Substitution trials on an antibody Fv against a horse V-set domain protein

The target is an immunoglobulin V-set domain-containing protein from Equus caballus.

Target sequence: MGRVQGDMYVLLLTFWNLHIAAQLTVESVPPNGIQGKDILLLVSNLPANRLGYVWYKGDRVEPKLQIVSYIINTSEITPGTVYSGREKIYADGSLLFQNATPGDTGYYTLQVIKRTLLTEVGTGQLHVYKPVSKPSI

Starting Fv, with heavy (HC) and light (LC) chains each numbered sequentially: VH: QVQLQESGPGLVKPSETLSLTCTVSGSSISRYFWHWVRQPPGKGLEGLGVIVFDDTVYYNSALMSRVTISKDNSKSQVSLKMSSLTAADTAVYYCARDELPPYADVWGQGTTVTVSS VL: DIQMTQSPSSLSASLGDRVTISCSASQGIRDYLNWYQQKPDGTVKLLIYYASSLQSGVPSRFSGSGSGTDYTLTISSLQPEDIATYYCQQFYMAIMTFGGGTKLEIK

A model of the two together, with the target as the first chain:
Amino acid sequence: MGRVQGDMYVLLLTFWNLHIAAQLTVESVPPNGIQGKDILLLVSNLPANRLGYVWYKGDRVEPKLQIVSYIINTSEITPGTVYSGREKIYADGSLLFQNATPGDTGYYTLQVIKRTLLTEVGTGQLHVYKPVSKPSI
Amino acid sequence: QVQLQESGPGLVKPSETLSLTCTVSGSSISRYFWHWVRQPPGKGLEGLGVIVFDDTVYYNSALMSRVTISKDNSKSQVSLKMSSLTAADTAVYYCARDELPPYADVWGQGTTVTVSS
Amino acid sequence: DIQMTQSPSSLSASLGDRVTISCSASQGIRDYLNWYQQKPDGTVKLLIYYASSLQSGVPSRFSGSGSGTDYTLTISSLQPEDIATYYCQQFYMAIMTFGGGTKLEIK
Repeated sequence: MGRVQGDMYVLLLTFWNLHIAAQLTVESVPPNGIQGKDILLLVSNLPANRLGYVWYKGDRVEPKLQIVSYIINTSEITPGTVYSGREKIYADGSLLFQNATPGDTGYYTLQVIKRTLLTEVGTGQLHVYKPVSKPSI
Repeated sequence: QVQLQESGPGLVKPSETLSLTCTVSGSSISRYFWHWVRQPPGKGLEGLGVIVFDDTVYYNSALMSRVTISKDNSKSQVSLKMSSLTAADTAVYYCARDELPPYADVWGQGTTVTVSS
Repeated sequence: DIQMTQSPSSLSASLGDRVTISCSASQGIRDYLNWYQQKPDGTVKLLIYYASSLQSGVPSRFSGSGSGTDYTLTISSLQPEDIATYYCQQFYMAIMTFGGGTKLEIK
């Protein structure tokens, strides 16, 4: 039975180290979006003690391409310079693109601001395709 | 265009309380961090503190007993109060907006405060 | 607290020279470092953010480099308007902490 307890201790230490080392991740759900449908940029591995979120268009933090920000303690949402009116941010930082267009295709970067004022950054890719016309429909 | 304007008394007496106001135009107050920074004559820049989204303030530890930073979103103002002034508090005082990621992207022009009898 | 050490404290160079200014942090700051220019009239502006990213409107002769504890601001070809004092500043911790400054003069 020491094997089970030893394995659990190793798993907890490995999980602890993986959790500490785990990076903020952003993934598209579904992985390939269709024009006119909603697509979610899903956020995982959020750091503890979060103060707020900022989303940017592109593969880096670029202040002039800010989409939207979210202040956790007040739930205040503020549109950024490139806000289109179709993005909705959730309390977990995830970003919904309503009625997606092929022009929404590209990289998107989330900045999570911690109460230490340090930030963590995650980048994801969104793909939006036009529907394929069906023959003889 | 974003503009920051510091205002307050130019001359104050020792032991009194300094009150400075940073008036912000062209920018939201609530979604940025706001810094106060000072520069004594002939010396470098010294951060005094930063106020963040939820009005939490992080102060320079050497000054935290004497400094209060606040903001008023409805007036587009960020304020600094500093008590128990001495001649060592003579400086140019700046406010600055913290563009995310944390860096001060817009600075006021500064206001000179002289502490003298 | 994080201490920022900047060198040199002052520097004279000729127009067209390549100028480098060093900044060292007392611990690793993971590129959370900015560079500011303060003109003789006291105006302060951001030059470089995040160690190496050029702020909008800043001439391309300015660049930042480094990692960990050691960072450098470079001016590739010194111009007359570059007379200023340059400050590095960490934002790894909540409060701004500045280097001591480098006063740049033109011979």

All structures and binding changes here are computational predictions, and none has been checked by measurement.

1. HC V50Y, D54Q and L100F together are predicted to be strongly deleterious. In the starting design, HC D54 forms a salt bridge with target R115, HC L100 rests against target V54, and HC V50 grazes target L117. The variant cannot be placed reliably. Losing the charge and crowding in two aromatic rings are both plausible causes.

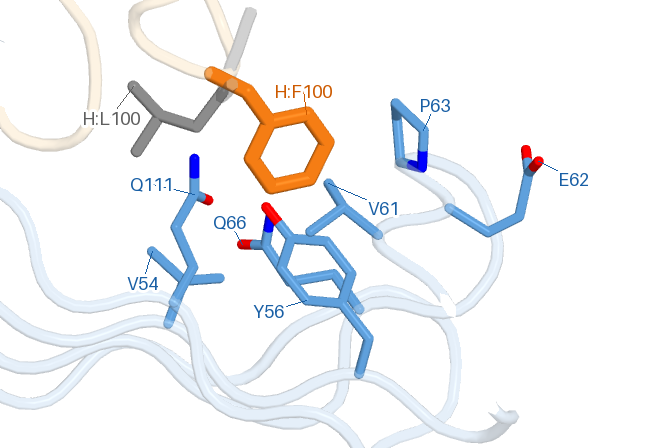
HC L100F is overlaid on the parent pose near target V54, Y56 and Q66, with the old side chain gray, the new one orange and target residues blue. These views use one predicted model apiece and draw its polar contacts as dashes; some don't hold up in repeat predictions, and the text doesn't count them.

2. HC R31N with F53I is predicted to destabilize the complex severely. HC R31 hydrogen-bonds to target Q66 and S69 and lies against T78, while HC F53 covers target L51 and I71. No dependable pose emerges, but asparagine is probably too short to reproduce the arginine's bonds.

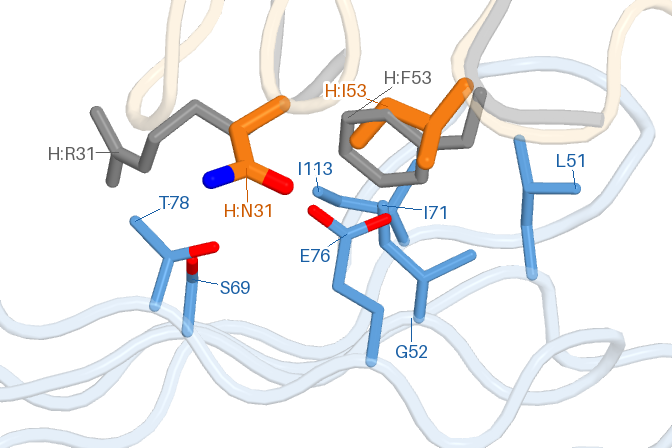
HC R31N and F53I are overlaid on the parent pose beside target L51, S69, I71 and T78.

3. Pairing HC P101T with LC Y32K is predicted to be deleterious. The original residues make nonpolar contacts, HC P101 with target V61 and LC Y32 with target L118. The variant's placement is uncertain, so the contacts cannot show whether either substitution or their combination is responsible.

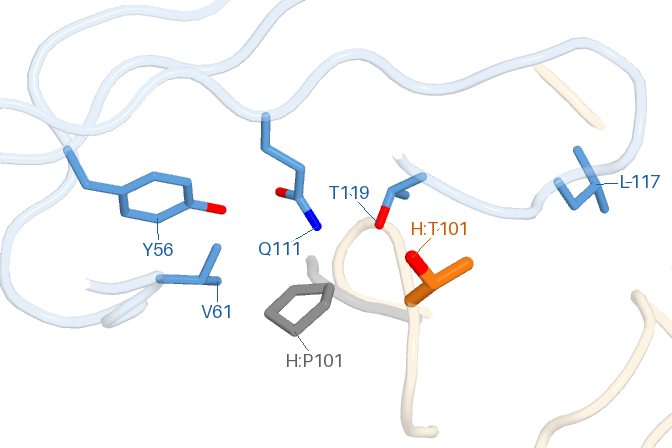
HC P101T is shown with target Y56, V61 and Q111.

4. HC R31H, F53I and Y58T are predicted to destabilize the complex. Beyond the positions changed in trial 2, this alters HC Y58, which hydrogen-bonds to the backbone of target R115 and leans on L117. Histidine and threonine may fall short of the old partners, though there is no reliable model to check.

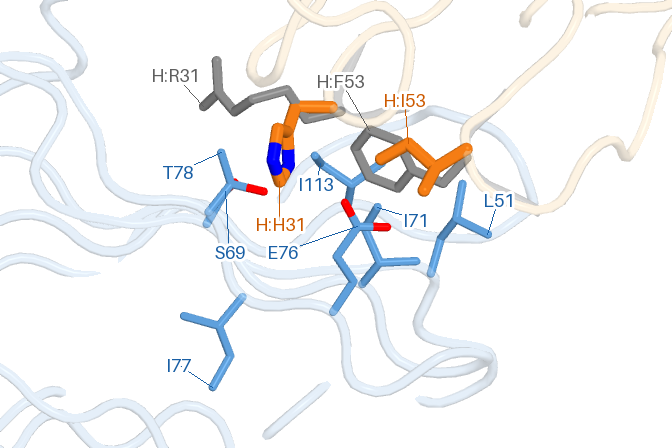
HC R31H and F53I are laid onto the parent pose near target L51, S69, I71 and T78.

5. The combination of HC R31M and LC Y92Q is predicted to be highly deleterious. Methionine is long but cannot donate arginine's hydrogen bonds, and glutamine lacks the ring that LC Y92 sets against target L118. Either loss could matter, and the new contacts are unresolved.

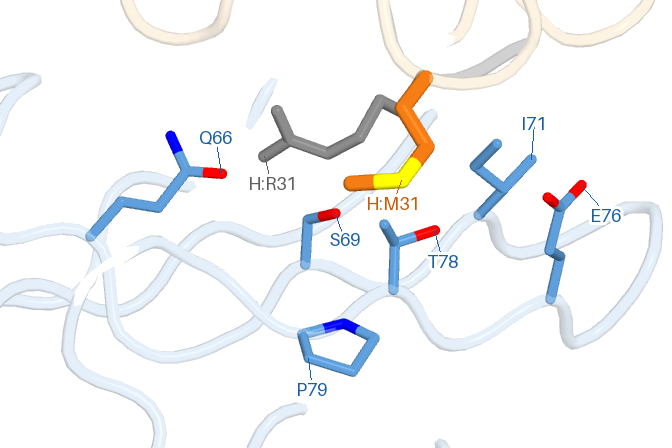
HC R31M is superimposed on the parent pose beside target Q66, S69 and T78.

6. HC Y103L with LC Y32D is predicted to be deleterious. Both substitutions remove rings from nonpolar contacts, HC Y103 with target P63 and LC Y32 with target L118. Leucine may cover the proline less well, and aspartate is costly to bury, but no trustworthy pose supports either inference.

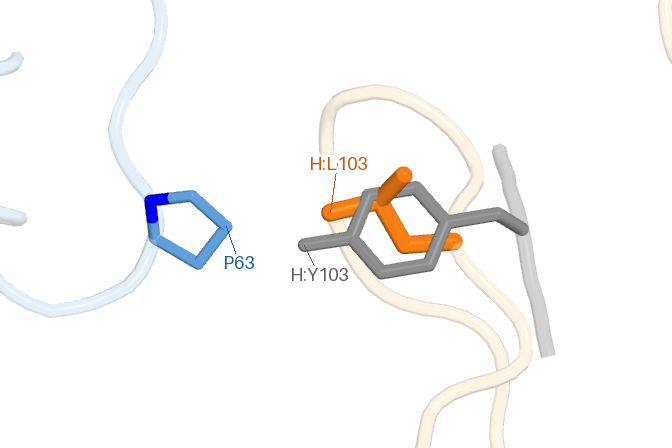
HC Y103L is laid onto the parent pose next to target P63.

7. HC R31Y and L100A are predicted to destabilize the complex. Tyrosine is unlikely to match arginine's bonding to target Q66 and S69, and alanine offers little surface to target V54. The variant's binding mode is unclear, and the starting design remains the parent sequence.

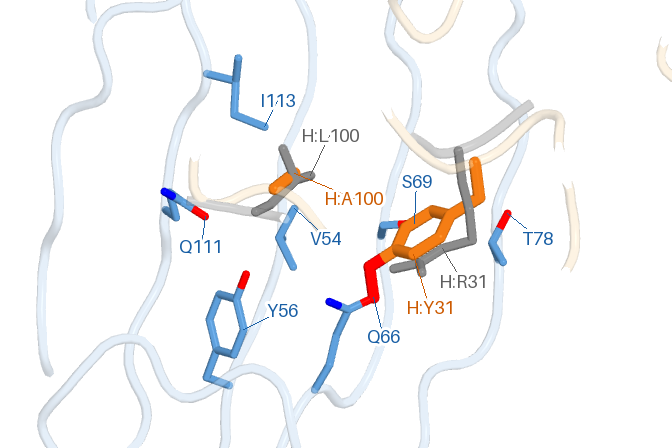
HC R31Y and L100A appear with target V54, Q66, S69 and T78.

8. HC S28R with P102N is predicted to be beneficial. HC S28 has no lasting target contact, whereas R28 forms a salt bridge with target E76 and a hydrogen bond to T78. HC N102 gives up the proline's packing against target T119 and only brushes Q111, L117 and T119. The arginine's reach to this polar strand is the likelier source of the gain, although it is not tested alone. Both substitutions enter the parent sequence.

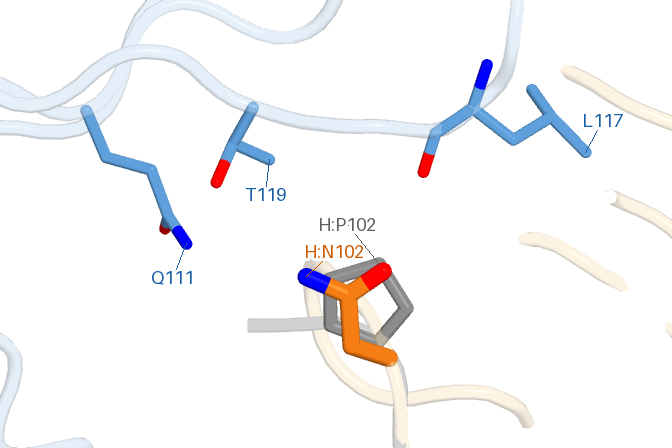
HC P102N is shown with target Q111, L117 and T119.

9. HC F53Y and Y58I are predicted to be deleterious. HC Y53 keeps the contacts with target L51 and I71. HC I58 sits against target T116 and L117 but has no hydroxyl for the R115 backbone. Elsewhere, HC V50 gains contact with target L117, while HC S30 loses its bond to target E76 and LC Y32 its packing with target L118. The lost hydrogen bonds may outweigh the added packing.

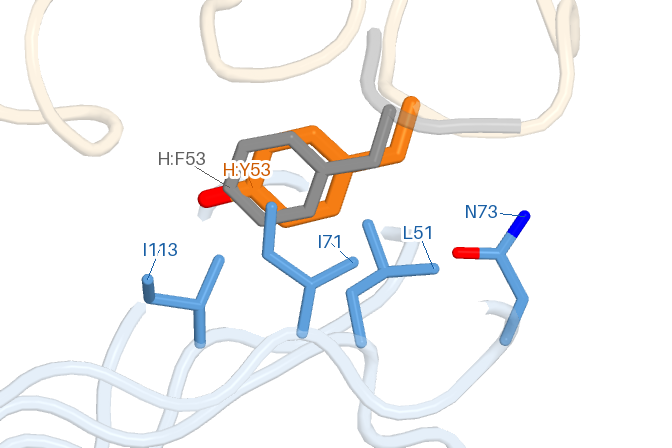
HC F53Y appears beside target L51, I71, N73 and I113.

10. HC Y103E plus A104M is predicted to destabilize the complex greatly. A carboxylate replaces the ring lying on target P63, and a long side chain replaces an alanine with no persistent target contact. No pose is well supported, but lost packing or a distorted CDR-H3 could account for the result.

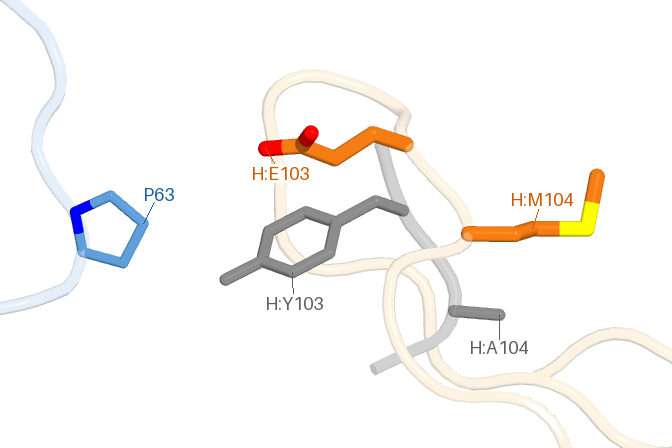
HC Y103E and A104M are shown with target P63.

11. HC R31N, HC P101F and LC Y92E are predicted to be strongly deleterious. The arginine serving target Q66 and S69 is again removed. A bulky ring replaces HC P101, which now sits against target Q111 and I113, and a charge replaces the LC ring beside target L118. Without a reliable pose, these possible costs cannot be separated.

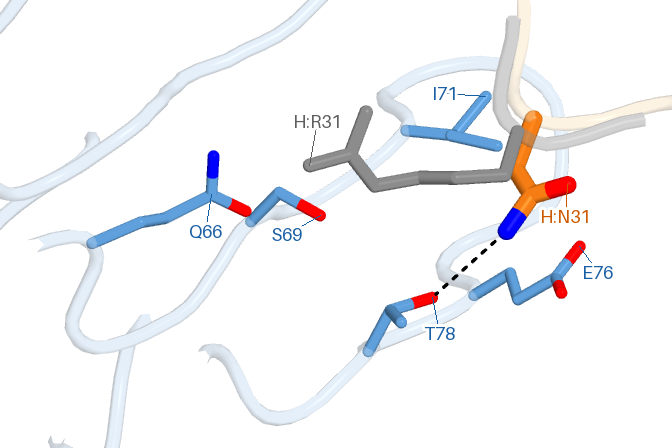
HC R31N appears with target Q66, S69 and T78.

12. HC I29L, F53P and P101T are predicted to stabilize the complex. HC position 29 makes no steady target contact before or after. HC P53 keeps target I71 but releases L51, and HC T101 trades packing against target Q111 and I113 for glancing contact with Y56, P63 and Q111. HC D54 gains a hydrogen bond to target N73 and HC Y58 gains packing against target R115, while HC F33 loses target I113 and LC Y32 loses target L118. The substituted residues' own contacts do not explain the gain, though proline may hold CDR-H2 in a shape that helps its neighbors. HC P101T also appears in the deleterious trial 3, so its own effect is unclear. All three are carried forward.

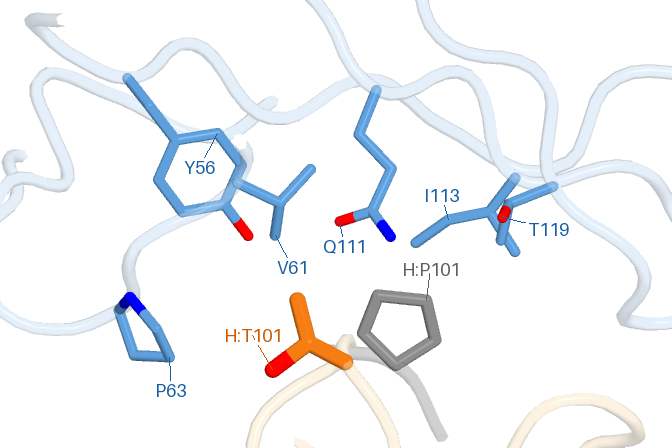
HC P101T is shown among target Y56, P63, Q111 and I113.

13. HC F33L with Y58E is predicted to be highly deleterious. HC F33 packs against target L51 and L117, whereas L33 merely skims L117. HC E58 loses the tyrosine's backbone hydrogen bond and packing, and hardly reaches target R115 despite its complementary charge. HC D54 also loses packing with target N73, although HC V50 picks up target L117. This patch appears to favor broad aromatic surfaces.

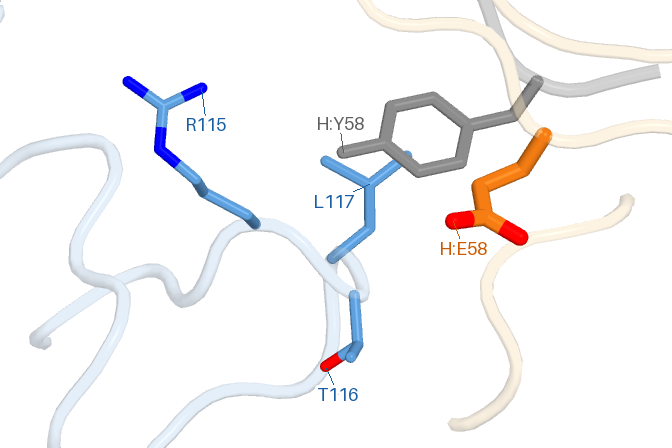
HC Y58E appears beside target R115, T116 and L117.

14. HC Y58K, HC L100V and LC Y49T are predicted to destabilize the complex sharply. In the parent sequence, HC L100 now contacts target I71 and I113, and framework residue LC Y49 hydrogen-bonds to target E62 and rests on P63. The variant has no dependable pose. Its shorter side chains may miss these partners, and the lysine may repel target R115.

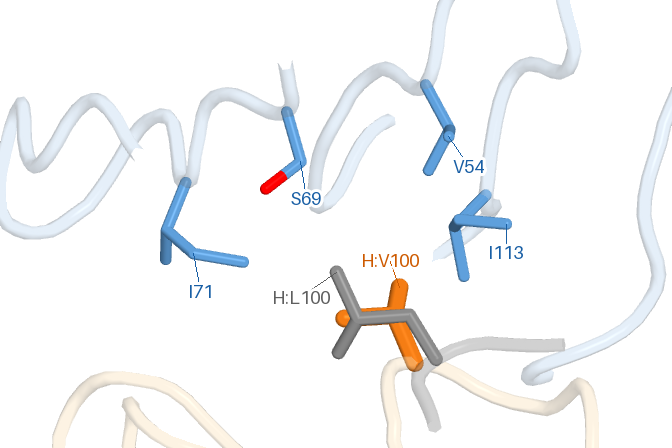
HC L100V is shown with target V54, S69, I71 and I113.

15. HC F33W and Y58F are predicted to be strongly deleterious. Both positions stay aromatic, yet the Fv cannot be placed with confidence. Tryptophan may be too large for the space by target L51 and L117, and phenylalanine lacks the hydroxyl for the target R115 backbone.

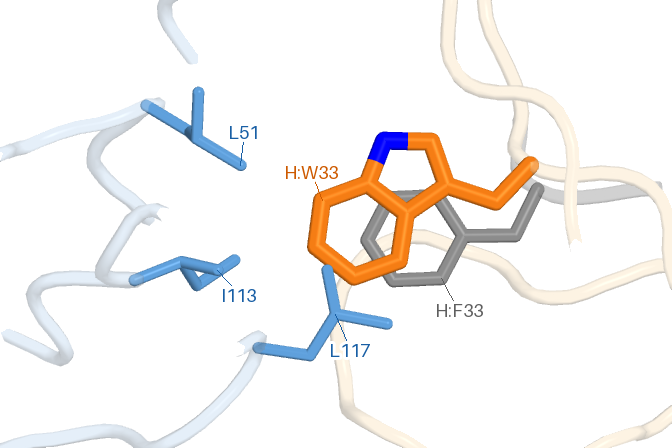
HC F33W appears with target L51, I113 and L117.

16. HC D54R with Y58F is predicted to destabilize the complex severely. HC D54 bonds to target N73 and pairs with R115, so reversing its charge probably turns attraction into repulsion. The HC Y58 hydroxyl, a second link to target R115, also disappears. The resulting geometry is uncertain.

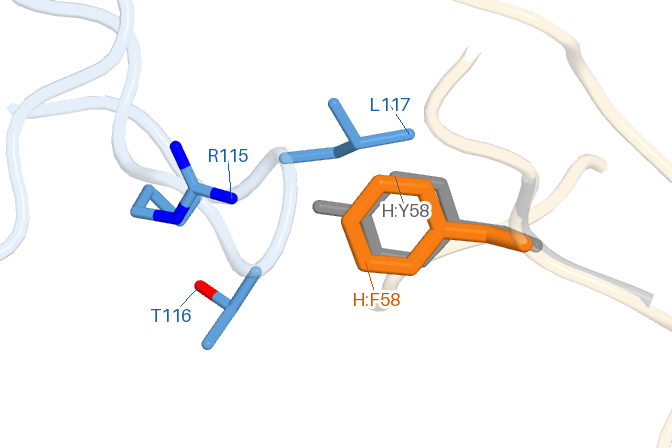
HC Y58F is shown beside target R115, T116 and L117.

17. HC S30T with LC Y32K is predicted to be beneficial. HC T30 keeps the serine's hydrogen bond to target E76, and LC K32, like the tyrosine, only grazes target T119. LC Y49 gains packing against target E62, which suggests a small shift, but the contacts explain little else. LC Y32 has already lost its packing with target L118, which may make it easier to replace than in trial 3. Both substitutions are kept.

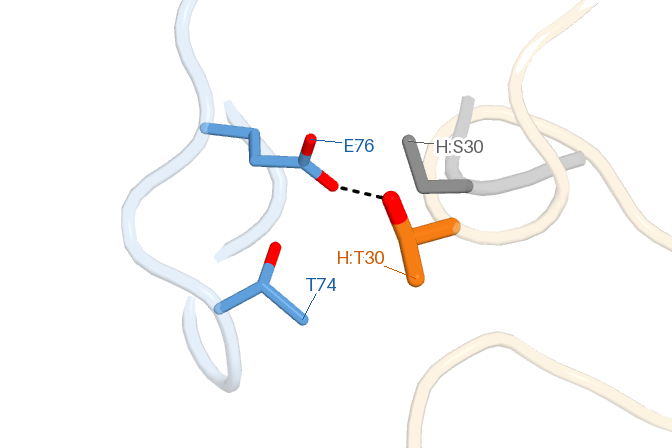
HC S30T appears with target T74 and E76.

The best design comes from trial 17 and is predicted to form a far more stable complex than the starting Fv. It carries HC S28R, I29L, S30T, F53P, P101T and P102N, plus LC Y32K.

Final sequence: VH: QVQLQESGPGLVKPSETLSLTCTVSGSRLTRYFWHWVRQPPGKGLEGLGVIVPDDTVYYNSALMSRVTISKDNSKSQVSLKMSSLTAADTAVYYCARDELTNYADVWGQGTTVTVSS VL: DIQMTQSPSSLSASLGDRVTISCSASQGIRDKLNWYQQKPDGTVKLLIYYASSLQSGVPSRFSGSGSGTDYTLTISSLQPEDIATYYCQQFYMAIMTFGGGTKLEIK

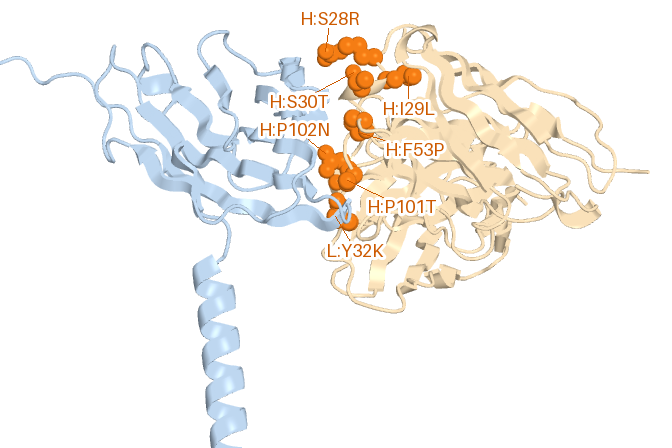
The whole final complex is shown with the target pale blue, the binder pale orange and side chains that differ from the start as orange spheres.

Because every trial combines substitutions, preferences at single positions are inferences. In CDR-H1, the predictions favor hydrogen-bond donors: arginine at HC 28 for target E76 and T78, a small hydroxyl side chain at HC 30 for target E76, and arginine at HC 31 for target Q66 and S69. Around target R115, they favor the acid of HC D54, the hydroxyl of HC T56 and a tyrosine at HC 58.

The target's hydrophobic strand residues L51, I71, I113 and L117 suit closely fitting nonpolar groups, supplied by HC F33, V52, P53 and L100. The target loop from E62 to K64 is met by the tyrosines HC Y103 and LC Y49. Nearby in the final model, HC N102 hydrogen-bonds to target Y56 and HC E99 to target Q66.

The predictions disfavor variants that replace HC R31, Y58 or Y103, remove the negative charge at HC 54, resize HC F33 or L100, or take the ring from LC Y49 or Y92. They leave more room for change at HC 53, 101 and 102 and LC 32, depending on the accompanying substitutions.